# Shaping a nanobody against a pyridoxamine 5'-phosphate oxidase family protein

The target is a pyridoxamine 5'-phosphate oxidase family protein from Actinomycetota. Its site consists mostly of loops, with contributions from strands and a helix.

Target sequence: MLDPQIRDLAQAKNFAALTVIPASGHPMTHVMWVDADDEHILINTDIDRAKAKAMDADPRVTVAIWDAENPYRYAEVRGRVVSSVAGQEAADHINKLAGKYVGGPYTFGPTDSRVLYRIEPIRQRMM

Starting nanobody: QVQLQESGGGLVQAGGSLRLSCTTSGRTSSILNVSWFRQAPGEEREFVGAINVDDGRTYYADSVKGRFTISRDNAKNTFYLQMNSLKTEDTAVYYCAALTGRFDSPVSLKIYWGQGTQVTVSS

Here is the predicted structure of the unmutated complex.
């Protein structure tokens, strides 16, 4: 189960660092938008990005999320990708994220190549 | 790094039309989209519409679809909001905004705001 404090941190307007394991085996970290529901950390990205390819091949991820108003308050989630969905659900979710972060719909391009990844927490720590 | 200046606001009767302009300057090659927002007294700032700079796609809030149109000039430094069939509910300060950075790097994203232009629709 996702810790409610970490869920709240991910649902607020905060950035996350997502670490994935690409085919080379060397960890790759990108800072990006983040979301959560009661059970999972939610990550939305384009199917063509290196992080998406890495998560499709190796489900092990780490997500660090910090409070934008108090960076001493942060969480680390060691997790596993347990699902990935495309299509309308992913498009709806990236529009939801755009509302949170930029105040309007996603306007950077078409949404039909977006993928929504659900990450199950294996270990989680709030600092 | 990007400056925006709105113009074209004013007083107009309900049912009328008005065209707002947003002139961009500075590092304009970094602009990903230009958006219009509005804020009525005592209310939160509300998305009106946007244009993606690369492909020209436009996006509109449901409350303005079919009445408002966003366009850009050939020089690509000025963006327009054409407002038709205006209603008293459209009365607000209108802001243009430019989103810059890289779409796959959220921390690189910055939004630059103009100072706003008043639109007043009288009955």
């Amino acid at each position: 189960m996702l810790d409610p404090q970490i869920r709240d941190l991910a649902q607020a307007k905060n950035f996350a660092a997502l670490t994935v394991i690409p085919a080379s085996g060397h960890p790759m970290t990108h800072v990006m938008w983040v979301d959560a529901d009661d059970e999972h950390i939610l990550i939305n990205t384009d199917i063509d990005r290196a992080k998406a390819k890495a998560m499709d091949a190796d489900p092990r991820v780490t997500v660090a999320i910090w409070d934008a108003e108090n960076p001493y308050r942060y969480a680390e989630v060691r997790g596993r990708v347990v699902s990935s969905v495309a299509g309308q659900e992913a498009a709806d979710h990236i529009n939801k994220l755009a509302g949170k972060y930029v105040g309007g719909p996603y306007t950077f391009g078409p949404t039909d190549s977006r993928v929504l990844y659900r990450i199950e927490p294996i270990r989680q720590r709030m600092m | 790094q990007v400056q925006l200046q709105e113009s074209g606001g004013g007083l107009v009767q309900a049912g009328g039309s008005l065209r707002l302009s947003c002139t961009t300057s500075g590092r304009t090659s970094s602009i990903l989209n230009v958006s219009w927002f509005r804020q009525a007294p005592g209310e939160e700032r509300e998305f009106v519409g946007a244009i993606n700079v690369d492909d020209g796609r436009t996006y509109y809030a449901d409350s303005v679809k079919g009445r408002f149109t966003i366009s850009r000039d050939n020089a690509k430094n000025t963006f327009y909001l054409q407002m038709n069939s205006l209603k008293t509910e459209d009365t607000a300060v209108y802001y243009c905004a430019a989103l810059t950075g890289r779409f796959d790097s959220p921390v690189s994203l910055k939004i630059y705001w103009g100072q706003g232009t008043q639109v007043t629709v009288s009955s």

All structures and outcomes here are computed from models of the interface, not measured. Numbering runs sequentially along each chain, without an antibody scheme. Each variant swaps binder residues in the template, the best design so far.

## 1. F103D+D104N

Q: Is F103D+D104N, in CDR3, a gain, loss, or wash?

A: A predicted gain. The starting design has no reliable placement, whereas this variant settles with binder N104 against target R49 and binder D103 grazing it. Neither swap earns credit alone; both enter the template.

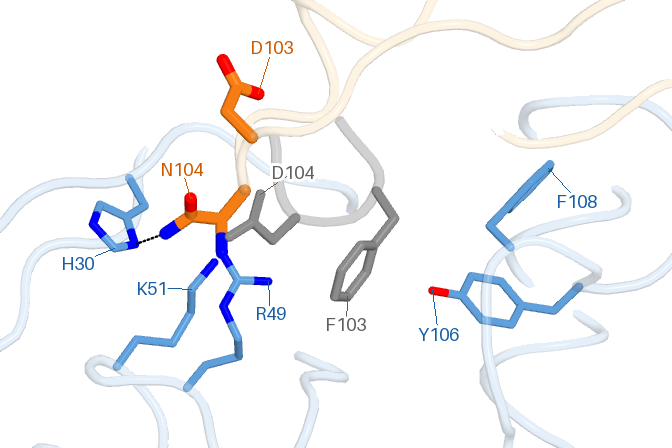
F103D+D104N, with old side chains gray, new ones orange, and target residues including R49, Y106 and F108 blue. These views use one predicted model apiece and draw its polar contacts as dashes; the text follows the consensus of the predictions, so the two can differ.

## 2. D103I

Q: If D103I were the only difference, would binding remain the same?

A: No, it is predicted to decrease. Aspartate only brushes target R49, yet with isoleucine the binder cannot be placed confidently. The negative charge may help in this template, which keeps D103.

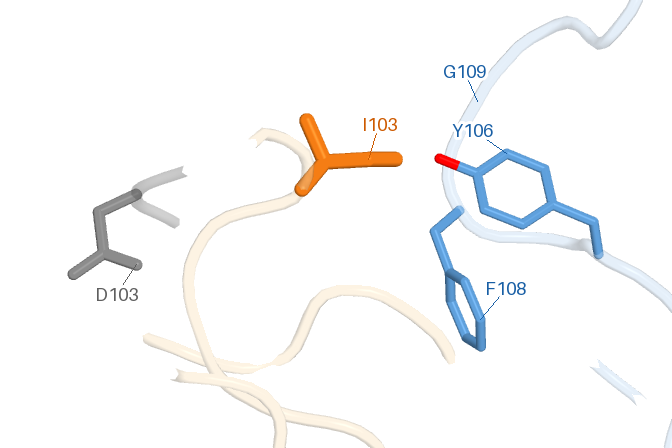
D103I laid onto the earlier pose, near target Y106, F108 and G109.

## 3. N33I+L99I

Q: Does N33I+L99I improve, impair, or maintain binding?

A: It likely improves predicted binding. In CDR1, binder position 33 trades a hydrogen bond to target T107 for packing against it, and still meets target F108. In CDR3, I99 retains leucine's contacts with target V102 and F108. Binder A50 leaves target T107. Branched hydrocarbon may suit this largely nonpolar patch, and both swaps carry forward.

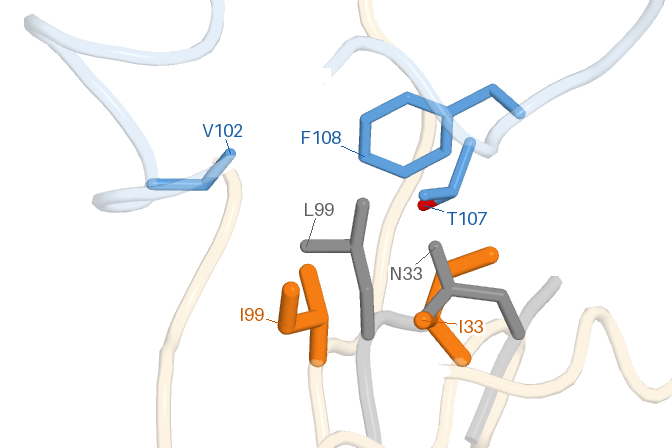
N33I+L99I beside target V102, T107 and F108.

## 4. D103I

Q: If D103I were made on this template, would binding suffer?

A: No, predicted binding improves. Binder D103 has no stable partner here, while I103 rests on target F108 and binder N104 gains a hydrogen bond to target R49. The swap is kept. Only N33I+L99I separates this from variant 2, so a swap's value can depend on its background.

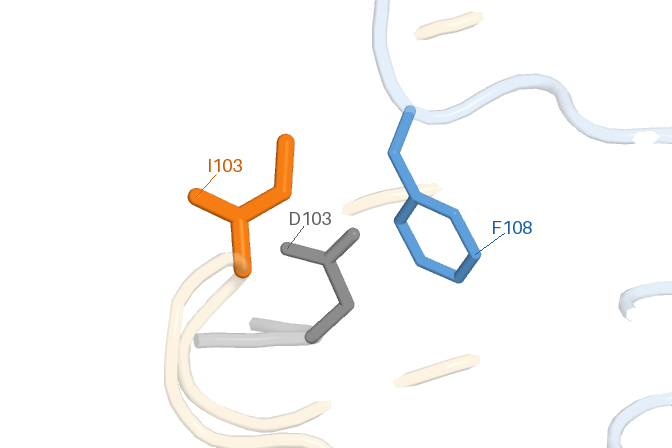
D103I beside target F108, with the old binder laid onto the new pose.

## 5. I33W+I99N

Q: Quick check on I33W+I99N: gain, loss, or wash?

A: A large predicted loss. The two isoleucines together cover target V102, T107 and F108; their replacements yield no dependable pose. Tryptophan may be too bulky, asparagine too polar, or both. The template stands.

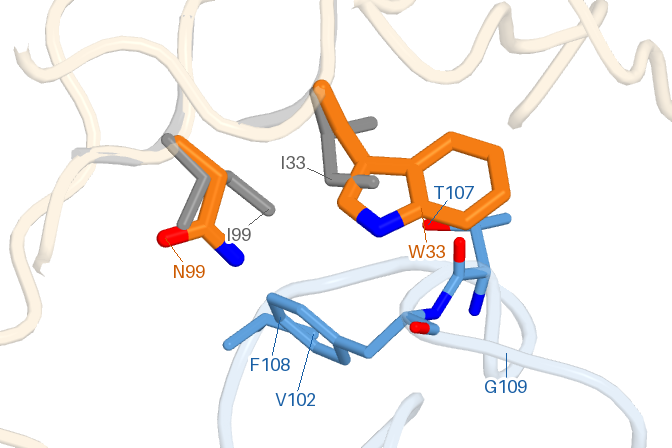
I33W+I99N laid onto the earlier pose, near target V102, T107 and F108.

## 6. N52Q+L109R

Q: With only N52Q+L109R changed, would binding stay the same?

A: No, predicted binding falls sharply. In the template, CDR2's N52 hydrogen-bonds to the backbone of target T107 and F108, and CDR3's L109 leans on target F108. The variant has no convincing placement and is dropped. A longer amide could misalign those bonds, and arginine adds charge to a nonpolar contact.

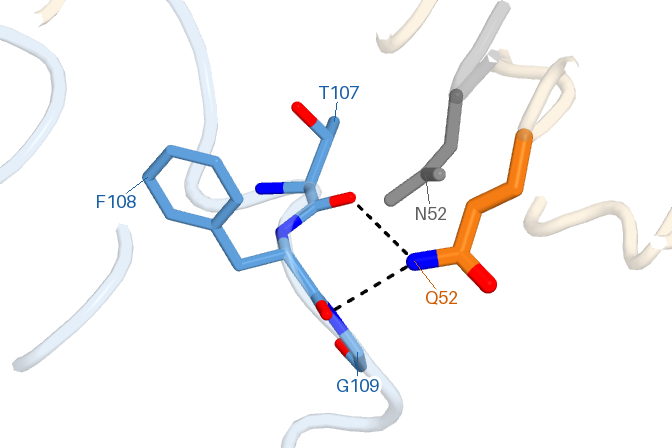
N52Q near target T107, F108 and G109.

## 7. N104D

Q: Should N104D improve, impair, or maintain binding?

A: It likely maintains modelled binding. Binder N104 packs against and hydrogen-bonds to target R49, while aspartate merely skims it. That bond may contribute little, or attraction between opposite charges may compensate. N104 stays.

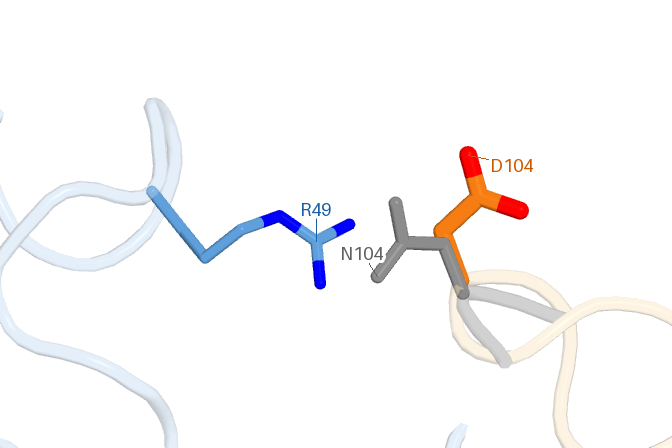
N104D beside target R49.

## 8. V107P

Q: Would binding suffer with V107P in CDR3?

A: No, it is predicted to improve. Proline meets the same target strand residues as valine, F15 and V31, so the partners alone do not explain the gain. Its ring may stiffen the loop in a useful shape. P107 joins the template.

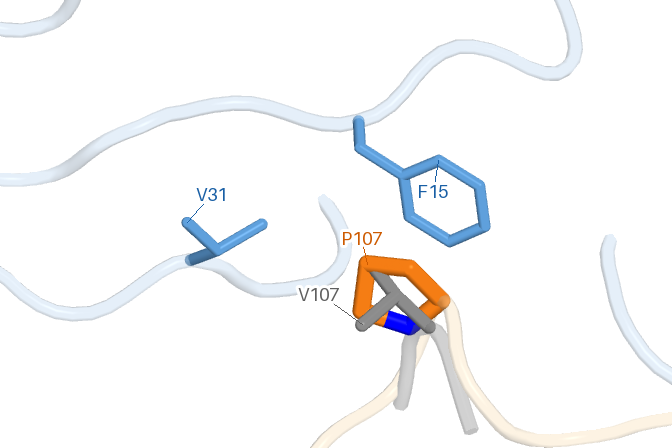
V107P beside target F15 and V31.

## 9. Y59H+I103P

Q: Gain, loss, or wash for Y59H+I103P?

A: A large predicted loss. Binder position 59, in CDR2, still meets target T107, and position 103 still meets target F108. However, binder N52 loses its bond to the target F108 backbone and binder P106 leaves target F15, while framework F47 picks up target G104. This suggests a shifted fit. Neither swap is kept.

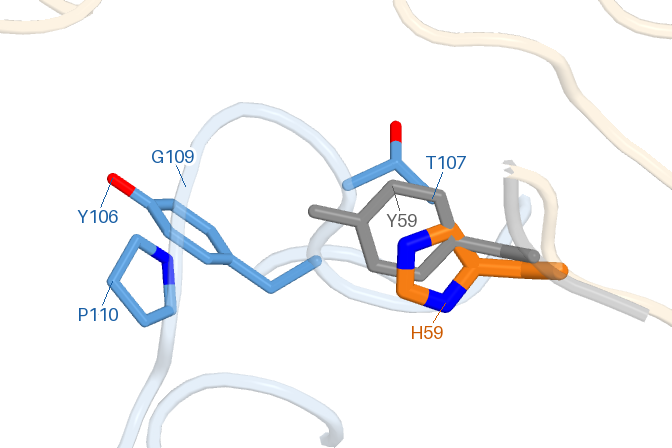
Y59H near target Y106, T107, G109 and P110.

## 10. R102D

Q: If R102D were the sole change, would binding be unchanged?

A: No, predicted binding increases. Neither side chain at this CDR3 position steadily touches the target, but binder I103 now reaches target W33. The effect is probably indirect, through loop shape or charge. D102 carries forward.

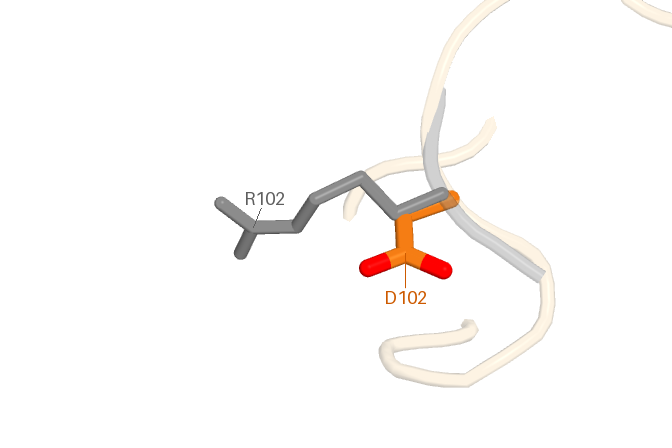
R102D, with no target residue close enough to draw.

## 11. N104H+L109Y

Q: Will N104H+L109Y improve, impair, or maintain binding?

A: It is expected to impair binding severely. Binder position 104 loses its hydrogen bond to target R49, and position 109 moves from target F108 to W33 and V102. Binder I103 releases target W33, and binder P106 releases target F15 and M32. The larger tyrosine may displace its neighbours, though its effect is not isolated. The template stands.

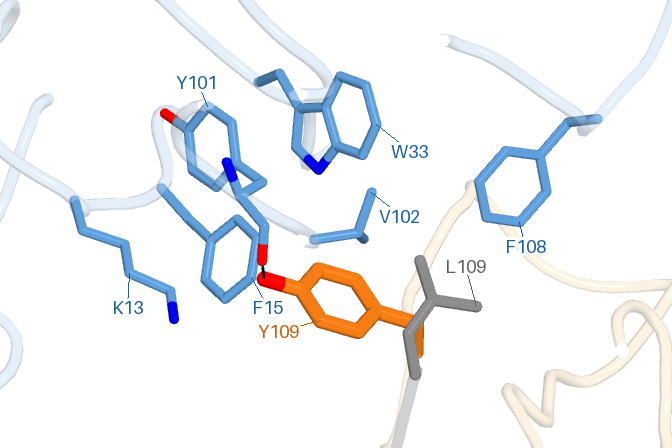
L109Y near target F15, W33, V102 and F108.

## 12. I103P

Q: If I103P were made alone, would binding suffer?

A: No, predicted binding holds about steady. Proline keeps target F108 but gives up W33, and binder N104 adds packing against target R49. I103 stays. This points to Y59H, or the pairing, as the trouble in variant 9, although the template has since changed.

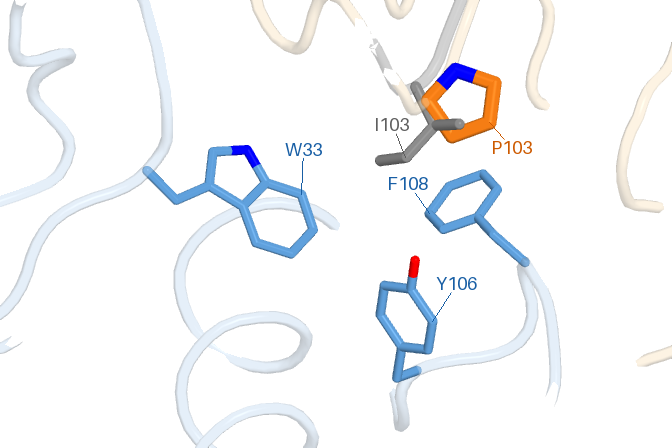
I103P near target W33, Y106 and F108.

## 13. Y59F+P107V

Q: Quick check on Y59F+P107V: gain, loss, or wash?

A: A predicted loss. Binder F59 retains target T107, and binder V107 retains target F15 and V31, but binder I103 and P106 lose target W33 and F15, respectively. A looser CDR3 would fit variant 8, though tyrosine's missing hydroxyl could also matter. Both swaps are dropped.

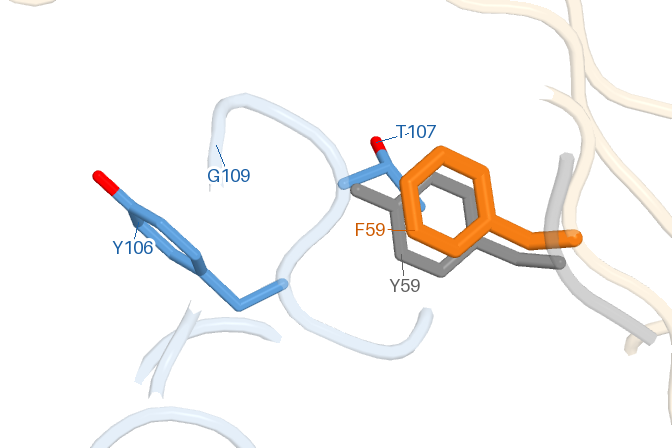
Y59F near target Y106, T107 and G109.

## 14. I99S

Q: With I99S as the only difference, would binding remain the same?

A: No, predicted binding drops steeply. Isoleucine presses against target V102 and F108, whereas small, polar serine scarcely reaches F108. Binder N52 also loses its bond to that residue's backbone. Nonpolar bulk here seems to support the surrounding fit, and I99 stays.

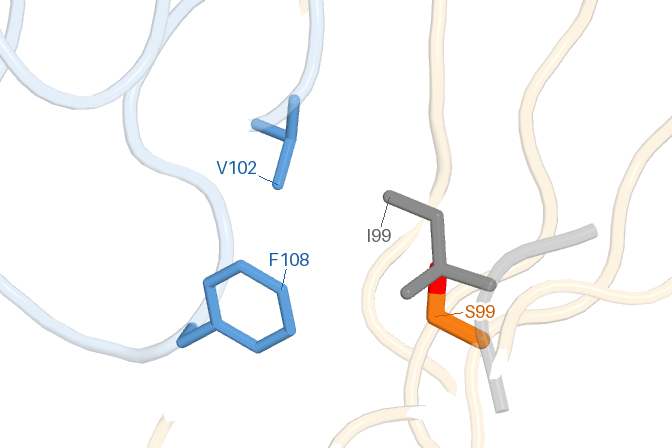
I99S beside target V102 and F108.

## 15. I33F+I99N

Q: Does I33F+I99N improve, impair, or maintain binding?

A: It greatly impairs predicted binding. Packing against target V102, T107 and F108 gives way to an uncertain placement. Variant 14 makes the polar residue at binder position 99 a plausible cause, leaving phenylalanine's role unresolved. The template is unchanged.

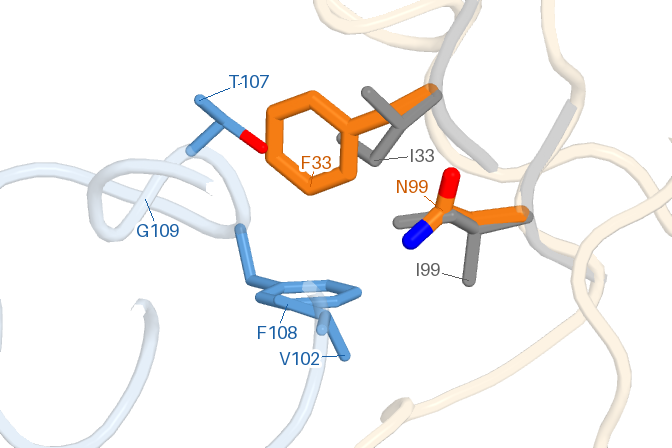
I33F+I99N laid onto the earlier pose, near target V102, T107 and F108.

## 16. I103S

Q: Would binding suffer with I103S?

A: Yes, it is predicted to weaken. Serine keeps target F108 and loses W33. Proline does likewise without a clear cost, so serine's polarity or flexibility is the likelier problem in this template. I103 stays.

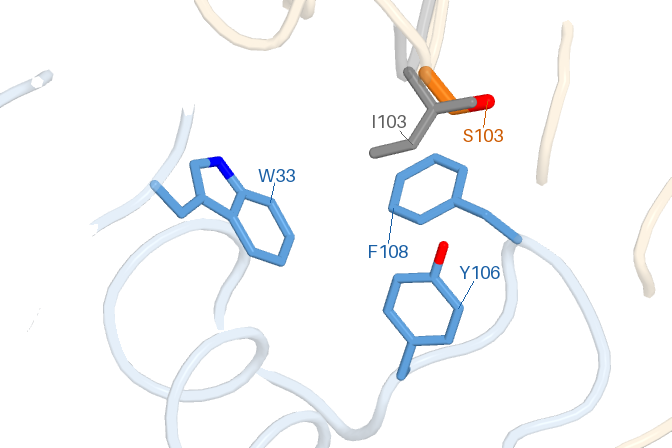
I103S near target W33, Y106 and F108.

## What this target wants

The best design is variant 10, carrying N33I+L99I+R102D+F103I+D104N+V107P. It has a confidently modelled interface and is predicted to bind far better than the start.

Final sequence: QVQLQESGGGLVQAGGSLRLSCTTSGRTSSILIVSWFRQAPGEEREFVGAINVDDGRTYYADSVKGRFTISRDNAKNTFYLQMNSLKTEDTAVYYCAAITGDINSPPSLKIYWGQGTQVTVSS

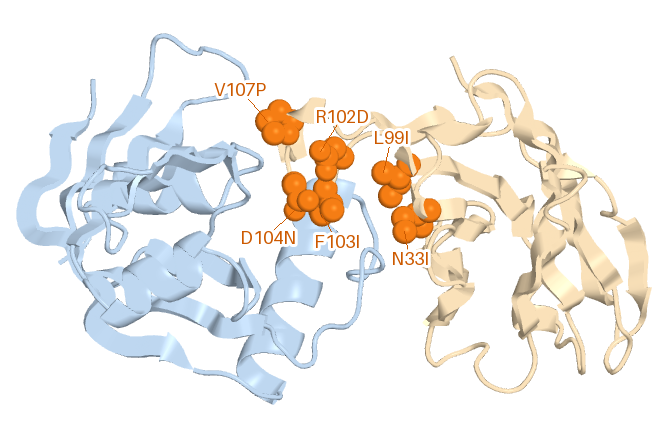
The final complex, with the target pale blue, the binder pale orange, and side chains that differ from the start as orange spheres.

The predictions favor a nonpolar cradle around target F108, built from binder L32, I33, I99, I103 and L109. The clearest case is position 99, where isoleucine far outperforms serine. Position 103 accepts isoleucine or proline with I33 and I99 in place. Alongside, the short amide of binder N52 bonds to the target loop's backbone, and aromatic Y59 rests on target T107.

They also favor proline at binder position 107, against target F15 and V31, and aspartate over arginine at binder position 102. Facing target R49, binder position 104 tolerates asparagine or aspartate.

The models argue against small polar residues at binder position 99, and against serine at 103. Aromatics at 33, glutamine at 52, replacements for Y59, histidine at 104, and arginine or tyrosine at 109 deserve caution, but each appears only in a paired swap, so its own cost is unknown.